Biochemist: The target is a DUF6894 domain-containing protein from an unclassified Sphingomonas, and the binder is a nanobody.

Target sequence: MLFLLILSPVQDVGGSIPHTDEMERYFLYLNEPGSRIADDEGFLAVDLNDAIRVATAGAREIMAAEILSGKLCFATSIQILNGRGATMHTAWFKDLVLVTDR

Starting binder: QVQLQESGGGLVAAGGSLRLSCAASGNVFIIRMMGWYRQAPGKERELVASILAAAFKHYADSVKGRFTISRDNAKNTVYLAMASLKPEDTAVYYCAAATKSGDGDLRLREDDVDYWGQGTQVTVSS

Here is the predicted structure of the unmutated complex.
């Protein structure tokens, strides 16, 4: 009699794998000198790193448009907040581009 | 000066979809925000959606979840993808552009609009 007969969990116990790809809602604040613009609608991302990629792309898009106008403001930042209003990250524009003079 | 040219309007059955386009030309580098307004017969003109950047968008409550604003920076073109259209979406749709954003939010306020398109008719039949 084989009690090692595995109640075979041929059933994938991996079916209980946490849903790490579940989306969370994040909110962005665009902070410019003298101005603060809130994104009240927010967006869905799978985790904070995903939200940082979205904010970084947005920051670079804004900087590209500023450069076409002949200006660039490094005091600007994008804050990333969770649904409870806690700041999770701040993307500083000056940290998102490499400026060289050589 | 900036010129805005809308396209993509037309007649569509309720539940259907349309995509509006707005191509900007001229001194487009001064444009900070773009958006869509609409005006139905006998109604005030209302904001539908606005965009500062891909990550910074606003929608009117009446279209949230059904309409999507987007932009193609290489073409200086903004789009409004409209799905699940209803007869109450019937209106003339106007492209709008501003050289600055308003304080505090992503609404493209009518008083801040610097450039208007000529409008495109959207008619949703029941």
């Amino acid at each position: 009699m084989l009690f090692l007969l595995i109640l075979s969990p041929v059933q994938d116990v991996g079916g209980s794998i946490p849903h790490t790809d579940e989306m969370e809602r994040y909110f962005l604040y665009l902070n410019e000198p003298g101005s603060r613009i809130a994104d009240d609608e927010g967006f869905l991302a799978v985790d904070l790193n995903d939200a940082i990629r979205v904010a970084t792309a947005g920051a670079r898009e804004i900087m590209a448009a500023e450069i076409l106008s002949g200006k660039l403001c490094f005091a600007t930042s994008i804050q990333i907040l969770n649904g409870r209003g806690a700041t999770m990250h701040t993307a500083w524009f000056k940290d998102l581009v490499l400026v060289t003079d050589r | 000066q900036v010129q805005l040219q809308e396209s993509g309007g037309g007649l569509v059955a309720a539940g259907g979809s349309l995509r509006l386009s707005c191509a900007a030309s001229g001194n487009v580098f001064i444009i900070r925000m773009m958006g869509w307004y609409r005006q139905a017969p006998g109604k005030e003109r209302e904001l539908v959606a606005s965009i500062l950047a891909a990550a910074f968008k606003h929608y009117a409550d009446s279209v949230k979840g059904r309409f999507t604003i987007s932009r193609d920076n290489a073409k200086n073109t903004v789009y409004l993808a409209m799905a699940s259209l209803k007869p109450e979406d019937t209106a003339v749709y106007y492209c709008a552009a501003a050289t600055k954003s308003g304080d505090g939010d992503l609404r493209l306020r009518e008083d801040d609009v610097d450039y208007w398109g000529q409008g495109t008719q959207v008619t949703v039949s029941s």

Where do they meet?

Structural biologist: At a site formed by helices, strands and loops. The binder's CDR2 loop covers hydrophobic target residues Leu28, Leu30, Ile62 and Ile78, CDR1 reaches Glu32 and Leu68, and CDR3 lies along Ile37 to Asp39. Numbering is sequential, without an antibody scheme. All structures and binding effects here are predictions, not experimental findings.

Biochemist: Does binding go down with Asp105Ser in the binder's CDR3?

Structural biologist: No, predicted binding stays about level, so Asp105 remains. Aspartate only grazes target Ile37 and Ala38, and serine grazes just Ile37. New packing by binder Phe29 and Ser101 brings no evident benefit.

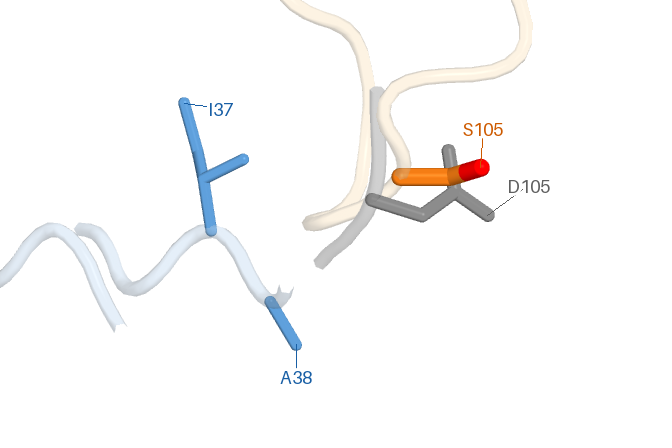
Asp105Ser beside target Ile37 and Ala38, with the old side chain gray, the new one orange and target residues blue. Each close-up shows one of several predicted models, with close polar atoms joined by dashes; the text goes by what most predictions agree on, which may be fewer bonds.

Biochemist: What consequence does nearby Asp103Glu have?

Structural biologist: Essentially none is predicted, and the starting design stands. Neither side chain holds a lasting contact with the target, so extra length apparently adds nothing.

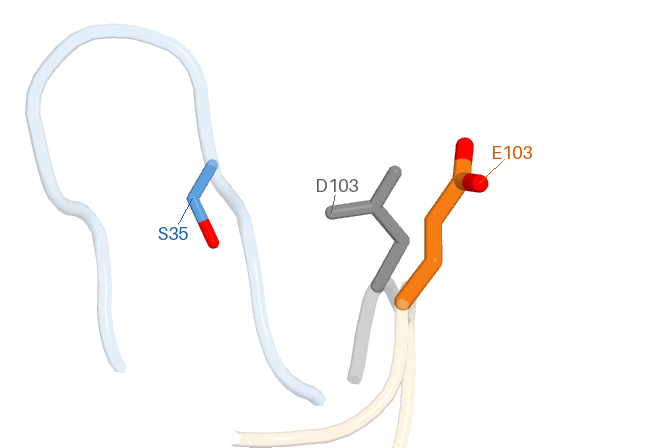
Asp103Glu with target Ser35.

Biochemist: Is complex formation favoured or disfavoured by Ala55Pro in CDR2?

Structural biologist: Favoured in the model, making this the best design so far. Alanine merely brushes the target, whereas proline settles against its Leu28, Val54 and Gly58. The compact ring probably fills a shallow hydrophobic hollow and may stiffen the loop. Binder Phe29 does lose its backbone hydrogen bond to target Ser69.

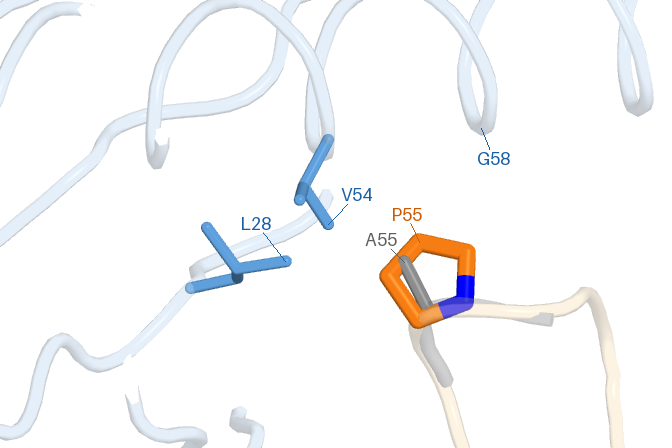
Ala55Pro with target Leu28, Val54 and Gly58.

Biochemist: With Pro55 carried forward, does Phe29Arg in CDR1 reduce binding?

Structural biologist: No, computed binding is about the same, and Phe29 stays. Both residues rest against target Leu68, arginine presumably through its hydrocarbon stem. The backbone hydrogen bond to target Ser69 returns without a clear gain.

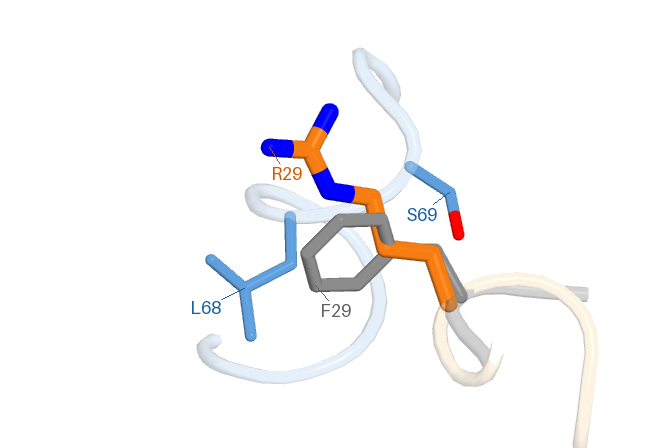
Phe29Arg with target Leu68 and Ser69.

Biochemist: What does Phe56Tyr in CDR2 do?

Structural biologist: Predicted binding becomes far weaker. Phenylalanine nestles among target Leu28, Leu30, Ile62 and Ile78; tyrosine keeps only Leu28 and Ile62, and binder Leu52 also loses Leu30. This greasy pocket probably has neither room nor a partner for the hydroxyl.

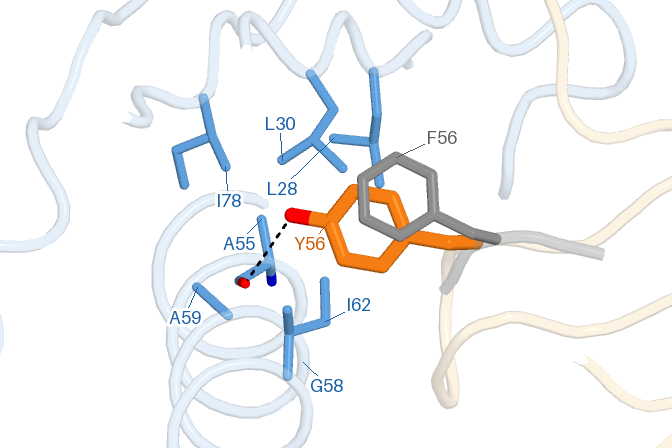
Phe56Tyr among target residues including Leu28, Leu30, Ile62 and Ile78.

Biochemist: Does Arg32Ile in CDR1 favour or disfavour the complex?

Structural biologist: It strongly disfavours it in the prediction. Arginine forms a salt bridge with target Glu32, while the shorter, uncharged isoleucine finds no stable partner. Binder Leu52 also comes away from target Leu30 and Ile62, so the cost may extend beyond the charge pair.

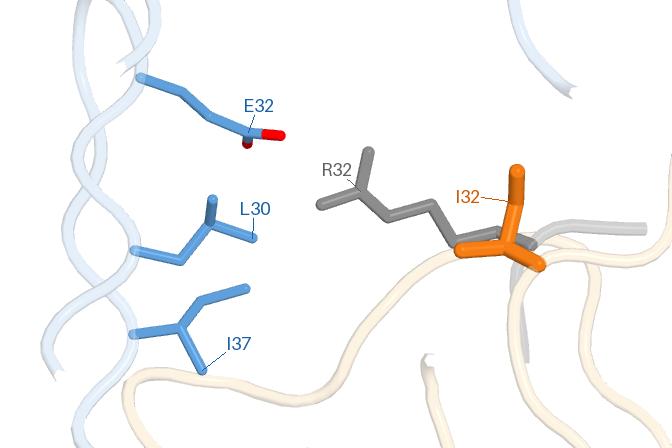
Arg32Ile with target Leu30, Glu32 and Ile37.

Biochemist: Does binding fall after Leu106Asp in CDR3?

Structural biologist: Yes, modelled binding falls steeply. Leucine lies against target Ile37 and Asp39. Aspartate gives up that packing and brings negative charge near target Asp39 and Asp40, which likely repel it. Its backbone bonds to target Ala38, but binder Gly104 loses that same bond.

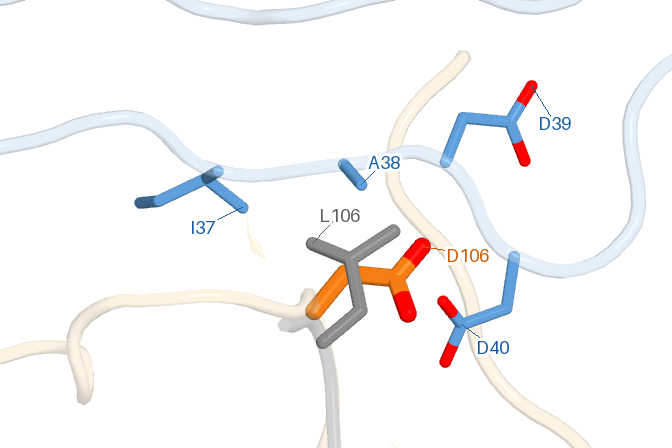
Leu106Asp with target Ile37, Ala38, Asp39 and Asp40.

Biochemist: How does Pro55Arg in CDR2 affect binding?

Structural biologist: It is expected to become much weaker. Of proline's target partners, arginine retains only Val54, and neighbouring binder residues lose contacts with Glu61 and Ile62 on the target helix. The long, charged chain seems to displace the loop, and new backbone bonds from binder Lys57 do not compensate.

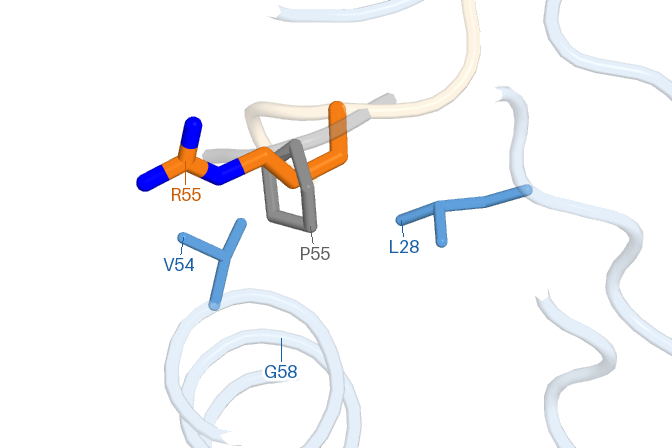
Pro55Arg with target Leu28, Val54 and Gly58.

Biochemist: Is the complex favoured or disfavoured by Arg32His in CDR1?

Structural biologist: Heavily disfavoured, the model says. Histidine scarcely reaches target Glu32, and the salt bridge disappears. Being shorter and mostly neutral, it suggests, as isoleucine does, that this position needs reach and positive charge.

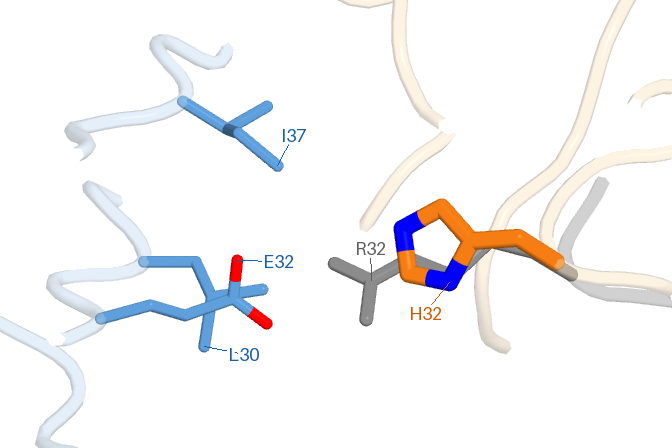
Arg32His with target Leu30, Glu32 and Ile37.

Biochemist: The best design so far still carries only Ala55Pro. Does adding Gly104Glu in CDR3 lower binding?

Structural biologist: No, predicted binding rises instead, and the change is kept. Both residues bond backbone to backbone with target Ala38. The difference is next door, where binder Asp103 now meets target Ser35 and hydrogen-bonds to the backbone of Arg36. Replacing flexible glycine may steady the loop along this strand; the glutamate shows no salt bridge.

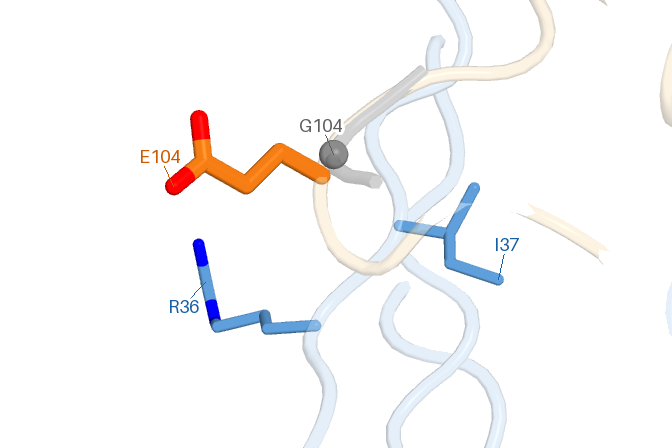
Gly104Glu with target Arg36 and Ile37.

Biochemist: What follows from Phe56Thr in CDR2?

Structural biologist: Computed binding becomes far weaker. The mutant cannot be placed reliably on the target, so its contacts are unknown. Small, polar threonine plausibly leaves the phenylalanine pocket underfilled.

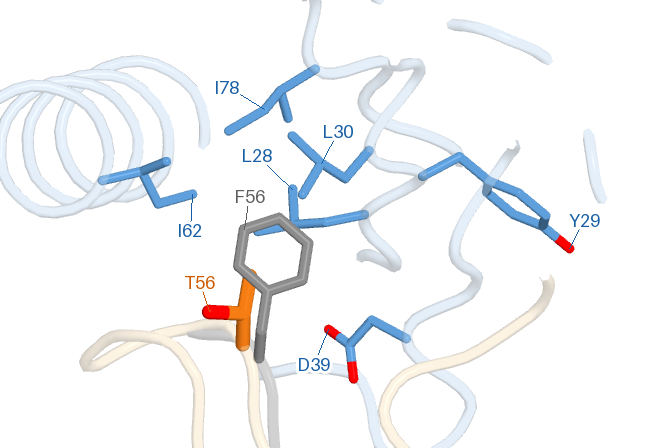
Phe56Thr with target residues including Leu28, Leu30, Ile62 and Ile78.

Biochemist: Does Tyr59His, also in CDR2, favour or disfavour association?

Structural biologist: It is predicted to favour it, and this becomes the best design so far. Histidine keeps tyrosine's packing and backbone hydrogen bond with target Glu41 and adds a side-chain hydrogen bond. In the binder framework, Arg71 gains a salt bridge to target Glu61, while Lys64 trades its bridge to Glu41 for packing. The smaller polar ring may suit this acidic loop, though those shifts could contribute.

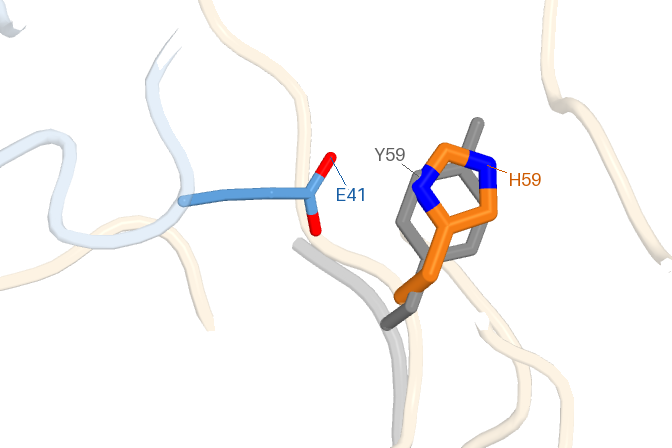
Tyr59His with target Glu41.

Biochemist: On that design, does binding drop with Pro55Gln in CDR2?

Structural biologist: Yes, it drops in the model. Glutamine holds target Val54 but loses Leu28 and Gly58, and binder Arg71 loses its salt bridge. Like arginine, it appears too long and polar for the hollow.

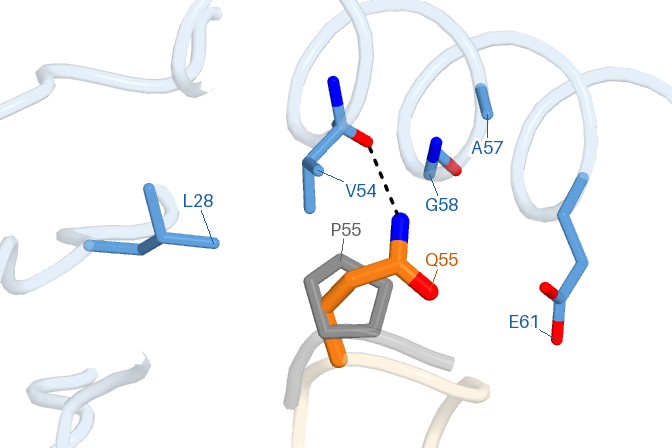
Pro55Gln with target Leu28, Val54, Ala57, Gly58 and Glu61.

Biochemist: What is the effect of Leu52Asn in the same loop?

Structural biologist: Much weaker predicted binding. Leucine spans target Leu30 and Ile62, whereas asparagine only skims Leu30, its amide probably a poor match for that nonpolar surface. Binder Asp103 also lets go of the target strand.

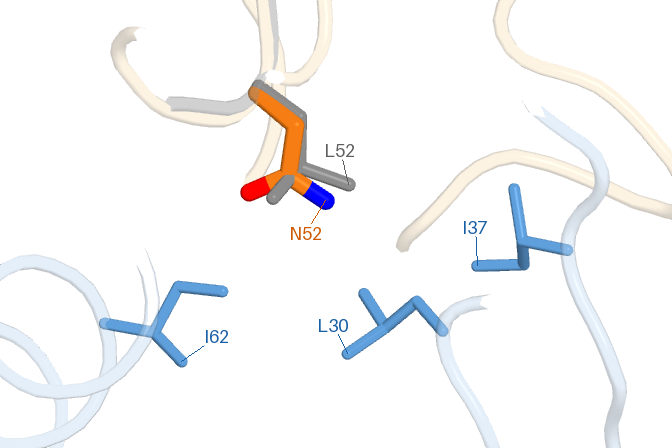
Leu52Asn with target Leu30, Ile37 and Ile62.

Biochemist: Is complex formation helped or hindered by Leu106Val in CDR3?

Structural biologist: Hindered, according to the prediction. Leucine's packing against target Ile37 and Asp39 dwindles to glancing contact with Ile37 and Ala38. Valine is hydrophobic but apparently too short, so reach seems to matter here as well as charge.

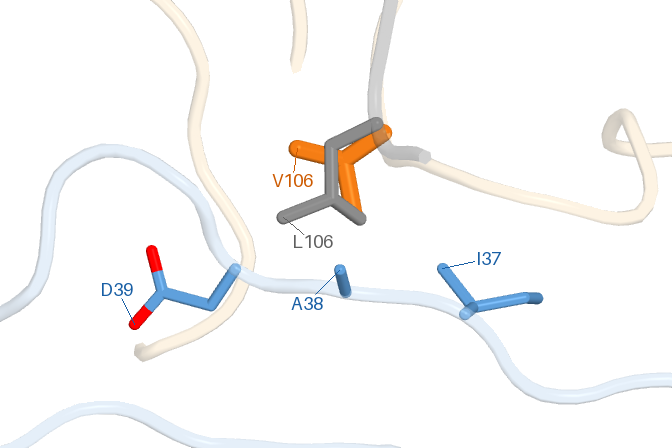
Leu106Val with target Ile37, Ala38 and Asp39.

Biochemist: Does binding decline with neighbouring Asp105Tyr?

Structural biologist: Yes, computed binding declines. Tyrosine leans on target Ala38 and Asp40, where aspartate makes little contact, but binder Asp103 loses its backbone bond to target Arg36. The bulky ring may disturb the strand pairing more than its packing repays.

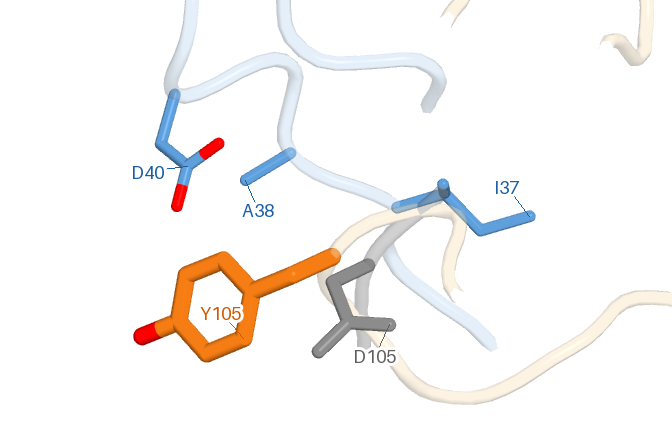
Asp105Tyr with target Ile37, Ala38 and Asp40.

Biochemist: Which design is best overall?

Structural biologist: The one combining Ala55Pro, Tyr59His and Gly104Glu. It is predicted to bind far better than the start, with a confidently modelled interface.

Its sequence: QVQLQESGGGLVAAGGSLRLSCAASGNVFIIRMMGWYRQAPGKERELVASILAAPFKHHADSVKGRFTISRDNAKNTVYLAMASLKPEDTAVYYCAAATKSGDEDLRLREDDVDYWGQGTQVTVSS

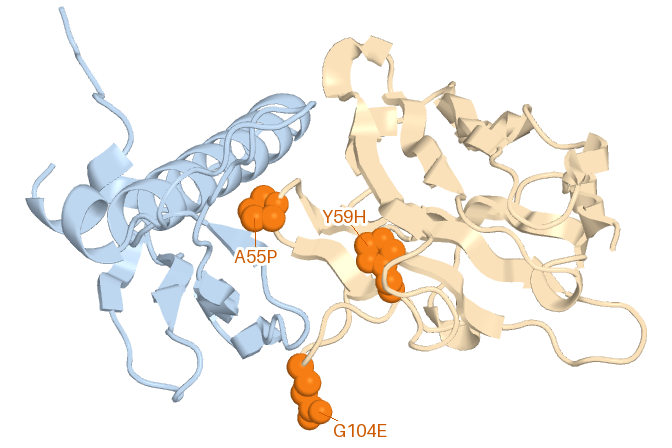
The final complex, with the target pale blue, the binder pale orange and side chains that differ from the start as orange spheres.

Biochemist: So what does this target want from a binder?

Structural biologist: The predictions favour a closely fitted hydrophobic centre in CDR2: Leu52 against target Leu30 and Ile62, compact Pro55 against Leu28, Val54 and Gly58, and Phe56 in the nonpolar pocket. Around it, they favour partners for the target's acids: binder Arg32 for Glu32, His59 for Glu41, Arg71 and Asn73 for Glu61, and Arg107 for Asp40, though only Arg32 and His59 are probed directly. In CDR3 they favour backbone pairing with target Arg36 and Ala38, glutamate over glycine at 104, and leucine's reach at 106.

Binder positions 29, 103 and 105 tolerate arginine, glutamate and serine respectively. The predictions argue against polar groups at 52 or 56, long polar chains at 55, losing the charge at 32, a shorter or acidic residue at 106, and a bulky ring at 105.